Designing a minibinder for a Vibrionaceae GNAT family acetyltransferase

Target sequence: MSIELRPLSPEESGMTFPVFKTYMKPVIEAAFGWDEAFQYHGFTANLQPEWFSWVVSCGHQAGLVCYRQKAESLHIHLLVTFSSQQRQGVASRVITLLKGQACRQNLSLTLSCIKNNHPALHLYRKLGFEVQEEDEHFYNLICYDPCPIHIQ

Starting binder sequence: MSYKIEDFENPEILREVVENEIEDEDAELFGQGKTDPDDGPSDAYIYPDGTVFMRRRKGDEVELIFAVKFDGDPDSAKKQIKFMLKL

Folding the sequences together gives this model.
């Protein structure tokens, strides 16, 4: 089973918000509310098109990831697995791939997770993320050492 | 200085909001994003009439990210901006 991250072309940039809305609106609306124009402006202002990649699993689009390198971390802004691909380990494979990249660049791997998104929190804790900091609505999660454990 | 959404069509106002500190008594500063050196700090302001704007430091300059009129509950706007600062 192979996972590949394929950067979006400029022509595809308009596809990201509909995907974000489909998979994140229920969680965001429950915690914060959802005004579509407001959410669209925030999304487009804060997430640069060049940070997005399609998640491709065995030649099929399986999700969308938004990530970039920061000064001391590789940061995941968004990770979505499409409904037809859920429960097939796609998210774990993407995280493992990004751990490898962070390891090679001597960076931690970071993300923020809404506290009511319990399935995502369970997954990230299983994958070695720890709470670095939290506020009313979010855990800021970090994997300090993303490198694979060496087994002798 | 008290801004309405229509003011953000005026070039003089656009310059004013990026060149000056926001010291308006009617504006509530309700969101600040802590960023790494690449992002710069962001701050968000809301007025009683639902006008919201957000600005960000980019290099040596401040830029306006967006300005919108929010017609719903101001507390909902504040909550949603808190989410946006984590994007």
């Amino acid at each position: 089973m192979s996972i590949e991250l394929r950067p979006l072309s400029p022509e595809e940039s308009g596809m990201t918000f509909p995907v974000f809305k489909t998979y994140m609106k229920p969680v965001i609306e429950a915690a914060f509310g959802w005004d579509e124009a407001f959410q669209y402006h925030g999304f487009t202002a804060n997430l640069q098109p060049e940070w997005f990649s399609w998640v491709v699993s065995c030649g099929h689009q399986a999700g969308l990831v938004c990530y970039r390198q920061k000064a001391e971390s590789l940061h995941i802004h968004l990770l979505v697995t499409f409904s037809s691909q859920q429960r097939q380990g796609v998210a774990s494979r993407v995280i493992t791939l990004l751990k490898g990249q962070a390891c090679r660049q001597n960076l931690s791997l970071t993300l923020s997770c809404i506290k009511n998104n319990h399935p995502a929190l369970h997954l990230y804790r299983k994958l070695g993320f720890e709470v670095q900091e939290e506020d009313e609505h979010f855990y800021n999660l970090i994997c300090y050492d993303p490198c694979p454990i060496h087994i002798q | 200085m008290s801004y309405k959404i229509e003011d953000f069509e005026n070039p003089e106002i656009l310059r004013e909001v990026v060149e000056n500190e926001i010291e308006d008594e009617d504006a509530e500063l309700f969101g600040q994003g802590k960023t790494d050196p690449d992002d710069g700090p962001s701050d968000a302001y809301i007025y009683p009439d639902g006008t919201v704007f957000m600005r960000r430091r980019k290099g040596d300059e401040v830029e306006l990210i967006f300005a919108v009129k929010f017609d719903g509950d101001p507390d909902s706007a504040k909550k949603q901006i808190k989410f946006m600062l984590k994007l």

The binder starts with its third helix and neighbouring strands against the target's helical residues F32, F38, H41 and G42, and also reaches target D35, D135 and N140. All structures and outcomes here come from computer prediction, with nothing measured in a laboratory. Every change is made to the binder.

1. Problem: Binder A77 touches target F38, while the terminal L87 contacts target F20, N46 and L47 and hydrogen-bonds through its backbone to H77. How do A77S and L87P alter the interaction? Solution: The predicted interaction is greatly diminished. No reliable pose emerges, perhaps because proline cannot match leucine's nonpolar reach. The starting design remains the running best.

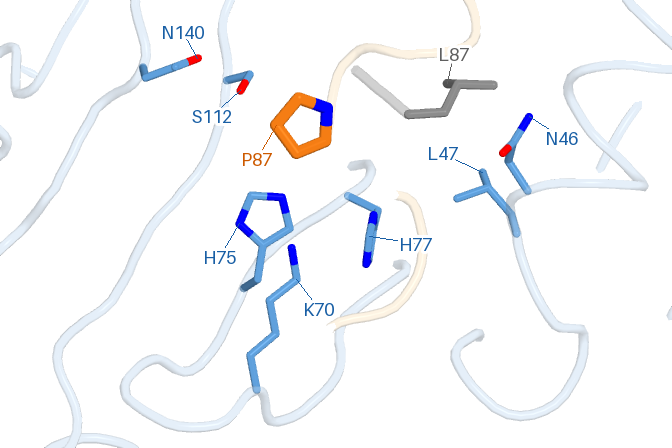
L87P overlaid on the earlier pose near target N46, L47 and H77, with the old side chain gray, the new orange and target residues blue. Throughout, dashed lines are the polar contacts of just the one model drawn; the description keeps to bonds found in a majority of the models.

2. Problem: Binder V68, in the fourth strand, touches target F38 and H41; M84, in the third helix, touches target F38, Q39 and G42. Do V68D and M84I improve binding? Solution: Yes, predicted binding improves, making this candidate the running best. D68 hydrogen-bonds to target H41, and I84 rests against target F38 and G42. Either the polar bond or the more compact isoleucine could be responsible.

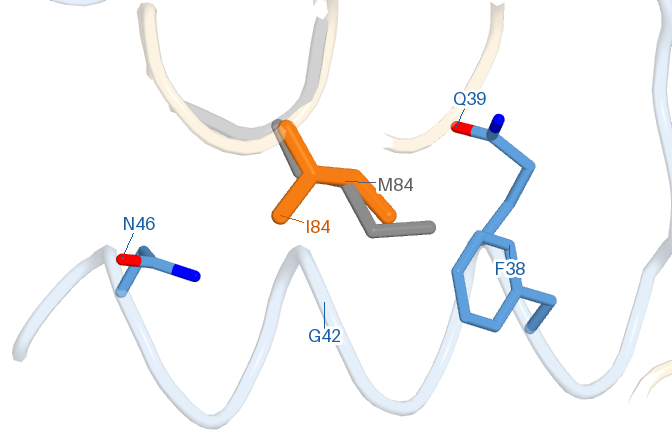
M84I beside target F38, Q39 and G42.

3. Problem: In the binder's third helix, S76 hydrogen-bonds to the target's F32 backbone. Q80 nestles against target F32, G33, W34 and F38, bonding to Q39 and the D35 backbone. Does the S76A, Q80E candidate bind more or less avidly? Solution: Far less avidly, by prediction. It finds no dependable placement, possibly because both changes remove hydrogen-bond donors and glutamate brings negative charge near target D35.

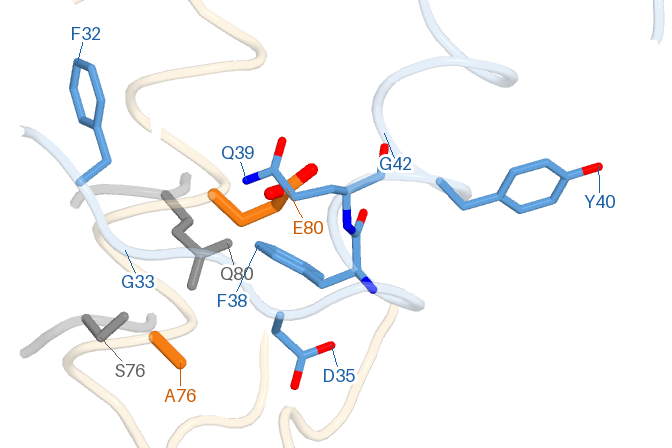
Q80E and S76A overlaid on the earlier pose near target F32, D35 and Q39.

4. Problem: Binder G33, K34 and F53 lack steady target contacts, while I84 touches target F38 and G42. How do G33Y, K34E, F53L and I84M alter the interaction? Solution: The modelled interaction is sharply diminished. With no trustworthy pose, contacts cannot show which change is responsible.

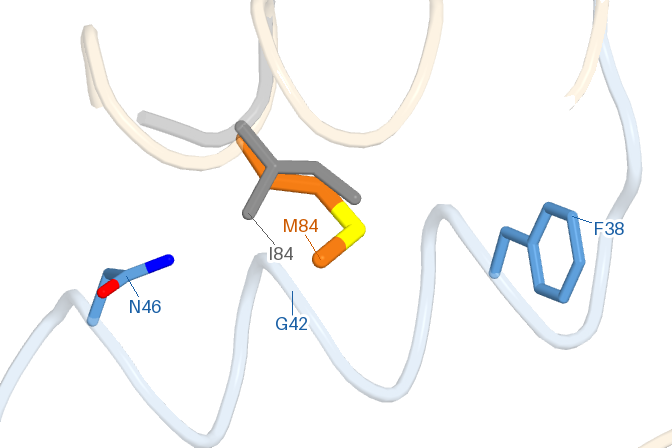
I84M beside target F38, G42 and N46.

5. Problem: In the binder's fourth strand, I65 grazes target A45 and D68 hydrogen-bonds to target H41. Do I65L and D68V improve binding? Solution: Yes, computed binding improves, and both changes carry forward. L65 settles against target A45, V68 regains target F38 and H41, and binder M54 and F66 gain contacts with target F38 and G42, respectively. Nonpolar packing may suit this face, though neither change is tested alone.

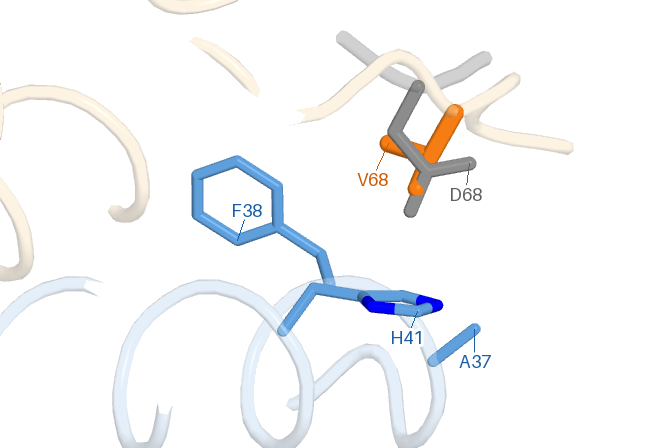
D68V beside target A37, F38 and H41.

6. Problem: In the binder's loops, D36 grazes target R68, G40 brushes target A45 and N46, and F70 touches target D35 and F38. Helical F83 contacts target F20, I28, F32, Q39, I114 and F138. Does the D36E, G40A, F70W, F83Y candidate bind more or less avidly? Solution: Much less avidly, as modelled. E36 gains hydrogen bonds to target A71, E72 and S73, but W70 loses target F38. Y83 keeps most contacts, placing a hydroxyl among nonpolar groups. Either aromatic change might outweigh the new bonds.

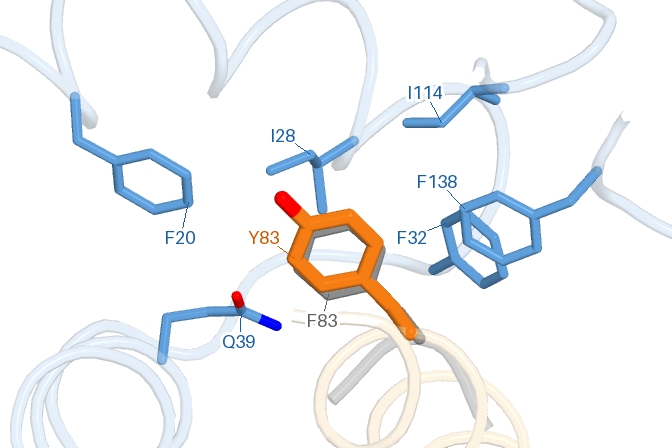
F83Y among target F20, I28, F32 and F138.

7. Problem: In the binder's strands, G33 has no steady partner and M54 touches target F38. F83 occupies the target's nonpolar cluster, and K86 engages target D135, F138 and N140. How do G33Y, M54Q, F83V and K86R alter the interaction? Solution: The predicted interaction is enhanced, and this candidate becomes the running best. Y33 hydrogen-bonds to target N140, and Q54 to target N46. V83 retains target I28 and F32, R86 keeps lysine's partners, and binder D36 and K82 gain target K70 and F32, respectively. The added polar bonds plausibly help, but the credit cannot be divided.

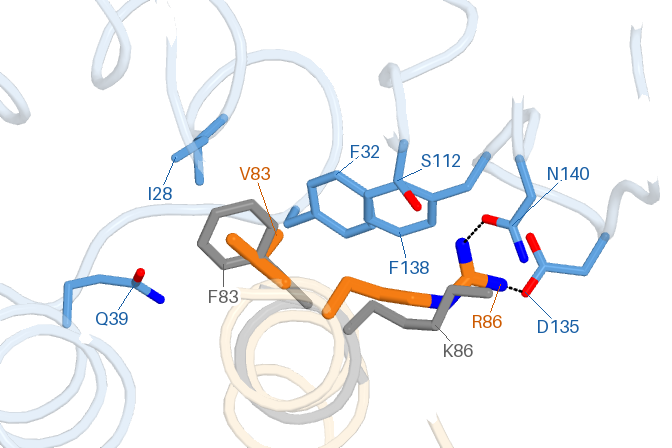
F83V and K86R near target I28, F32, D135 and N140.

8. Problem: Binder E63, in the fourth strand, has no lasting target contact, and V83 touches target I28 and F32. Do E63R and V83F improve binding? Solution: No, predicted binding declines steeply. F83 reaches more of the nonpolar cluster and R63 finds no partner, while binder Y33 loses its bond to target N140. The ring, tolerated earlier, may now shift the fit, although the charge reversal could also matter.

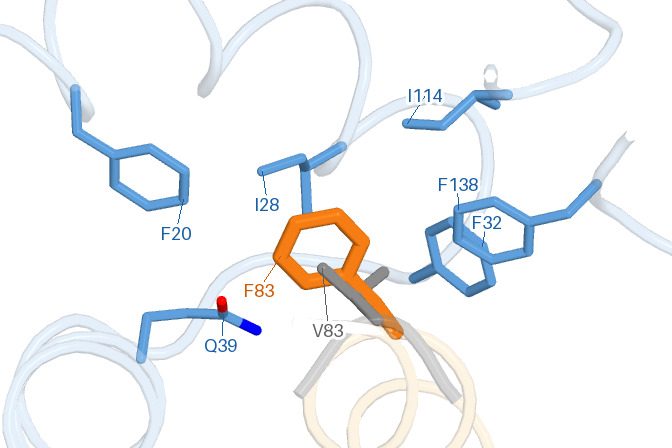
V83F among target F20, I28, F32 and F138.

9. Problem: Binder D36 forms a salt bridge with target K70, and binder F70 lies against target D35 and F38. Does the D36Q, F70I candidate bind more or less avidly? Solution: It is expected to bind less avidly. I70 keeps both partners, but neutral Q36 only brushes target A71, and binder K82 loses target F32 and its salt bridge to E136. Lost charge pairing is a likely contributor.

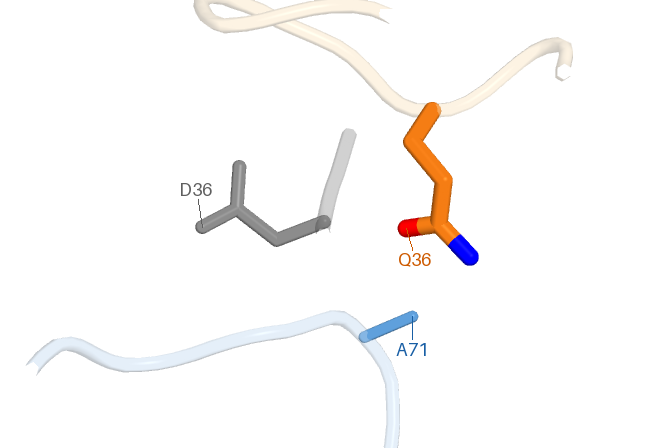
D36Q near target A71, with the old binder overlaid on the new pose.

10. Problem: Binder V83 touches target I28 and F32; R86 pairs with target D135, leans on F138 and hydrogen-bonds to N140. How do V83F and R86S alter the interaction? Solution: The computed interaction is greatly diminished. F83 broadens its contacts, but S86 keeps only target F138, and binder Y33 loses target N140. Short, uncharged serine probably cannot replace arginine, and the ring may add to the cost.

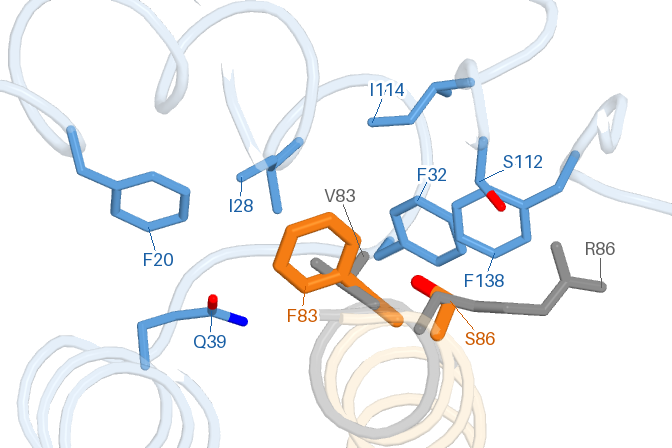
V83F and R86S near target F20, F32 and F138.

11. Problem: Binder F70 covers target D35 and F38, and R86 engages target D135, F138 and N140. Do F70V and R86K improve binding? Solution: No, modelled binding falls sharply. V70 scarcely reaches its partners, whereas K86 retains arginine's. Binder Y33 and L87 lose target N140 and N46, respectively. Reduced loop packing is a plausible cause, though lysine may contribute.

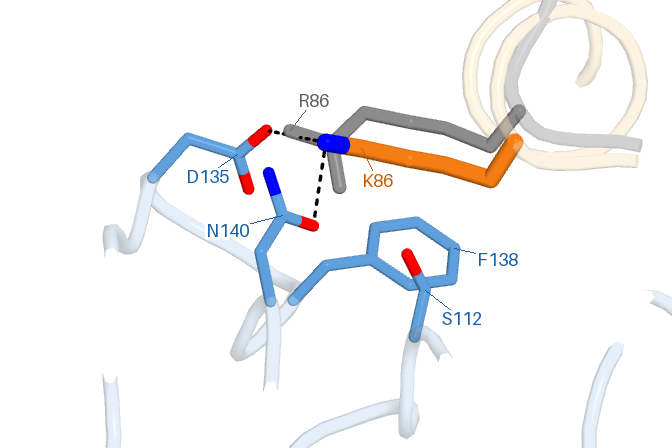
R86K beside target D135, F138 and N140.

12. Problem: Binder S76 now just skims target F32, while Q80 bonds to target Q39 and the D35 backbone. Does the S76M, Q80V candidate bind more or less avidly? Solution: Far less avidly, by prediction. M76 touches target G33, and V80 meets target F32, F38 and Q39 without hydrogen bonds. Binder Y33 and K82 also lose contacts. As with Q80E, losing glutamine's amide may be costly.

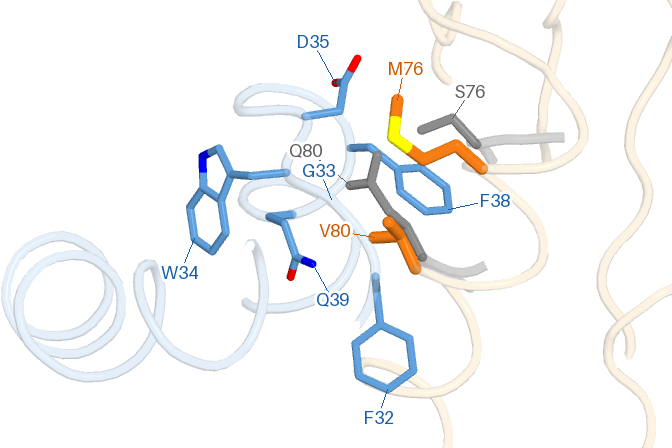
Q80V and S76M near target F32, G33, D35 and Q39.

13. Problem: Binder A77 lightly touches target F38, and I84 sits against target F38, Q39 and G42. How do A77Q and I84T alter the interaction? Solution: The predicted interaction is severely diminished. No convincing complex forms, perhaps because glutamine crowds target F38 or threonine makes this helix face too polar.

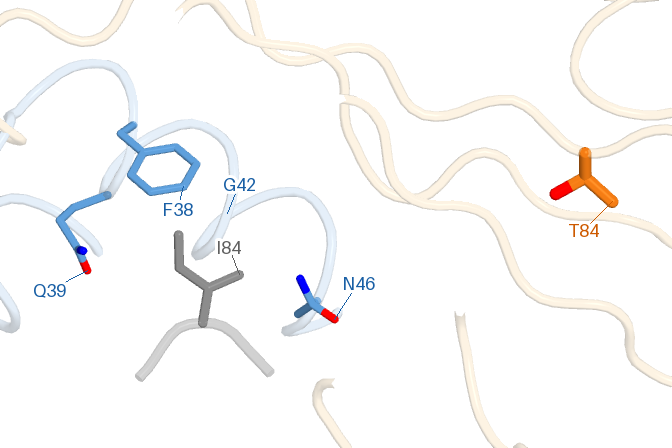
I84T overlaid on the earlier pose near target F38, Q39 and G42.

14. Problem: Binder F70 contacts target D35 and F38, and A77 grazes that same F38. Do F70M and A77V improve binding? Solution: No, computed binding declines greatly. M70 keeps both partners, V77 has no steady contact, and binder Y33, K82 and L87 lose target N140, F32 and F20, respectively. Local contacts explain little; the scattered losses suggest a shifted fit.

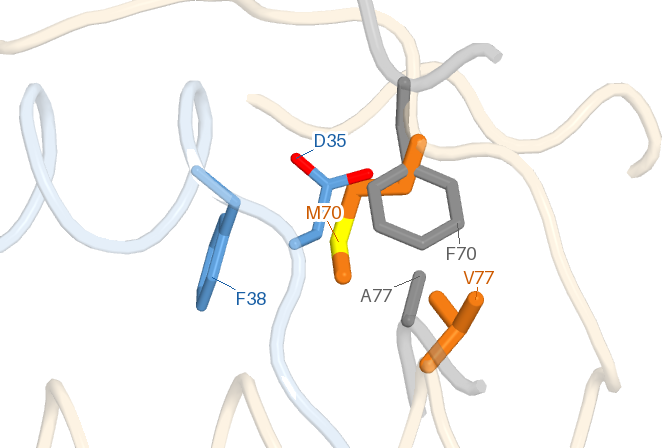
F70M and A77V beside target D35 and F38.

15. Problem: Binder loop residue T35 brushes target K70, and L87 contacts target F20, F43, N46 and L47. Does the T35W, L87Q candidate bind more or less avidly? Solution: Less avidly, as modelled. W35 finds no stable partner and Q87 retains only target L47. A polar amide probably suits this largely nonpolar patch less well than leucine.

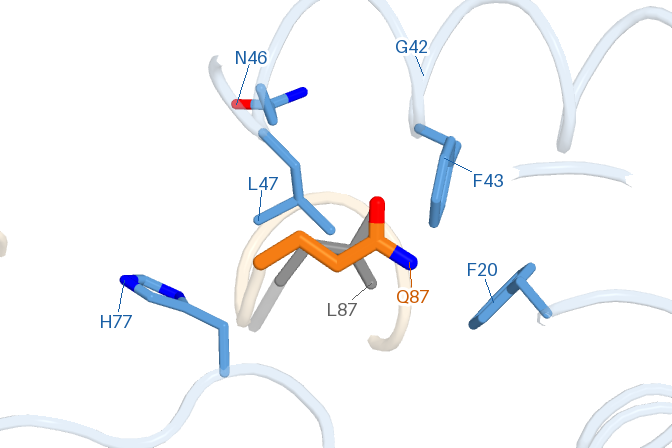
L87Q near target F20, F43, N46 and L47.

16. Problem: Binder F70 rests on target D35 and F38, and R86 meets target D135, F138 and N140. How do F70Y and R86I alter the interaction? Solution: The predicted interaction is greatly diminished. Y70 keeps both partners, but I86 retains only target F138, and binder Y33 and K82 lose their polar links. As with serine, losing the salt bridge and hydrogen bond at position 86 likely hurts.

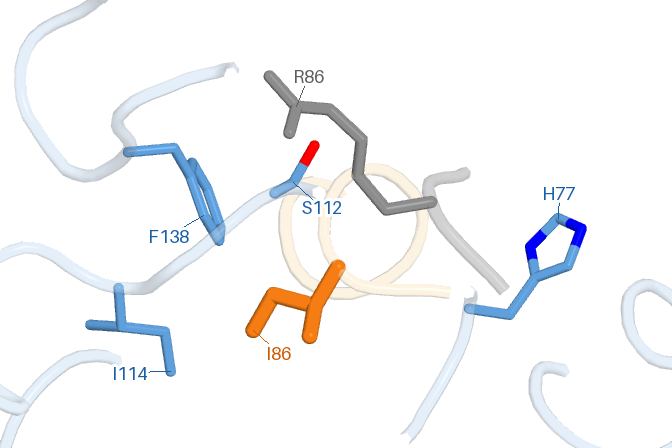
R86I near target S112, I114 and F138, with the old binder overlaid on the new pose.

The overall best is candidate 7, which carries G33Y, M54Q, I65L, F83V, M84I and K86R. It has a confidently modelled interface and is predicted to bind far better than the start.

Final binder sequence: MSYKIEDFENPEILREVVENEIEDEDAELFGQYKTDPDDGPSDAYIYPDGTVFQRRRKGDEVELLFAVKFDGDPDSAKKQIKVILRL

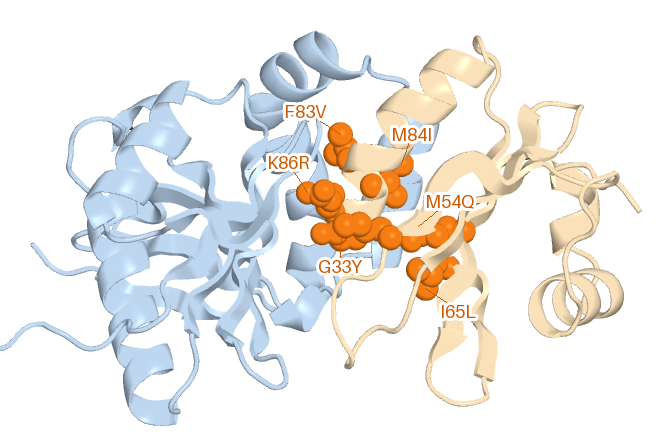
The final complex, with the target pale blue, the binder pale orange and side chains that differ from the start as orange spheres.

Because the changes come in groups, preferences at single positions are inferences. The predictions favor nonpolar binder residues around target F38 (V52, F66, V68, F70, I81 and I84), compact V83 against target I28 and F32, and L87 beside target F20 and F43. They also favor matched polar groups: binder Q80 bonding to target Q39 and the D35 backbone, Q54 to target N46, and Y33 to target N140. Long, positive R86 and K82 pair with target D135 and E136, while acidic binder D36 and D39 pair with target K70 and R68.

The predictions disfavor candidates that replace binder F70 or Q80, remove the charge at 36 or 86, enlarge A77, put polar side chains at 84 or 87 or proline at 87, or restore phenylalanine at 83 in the final design.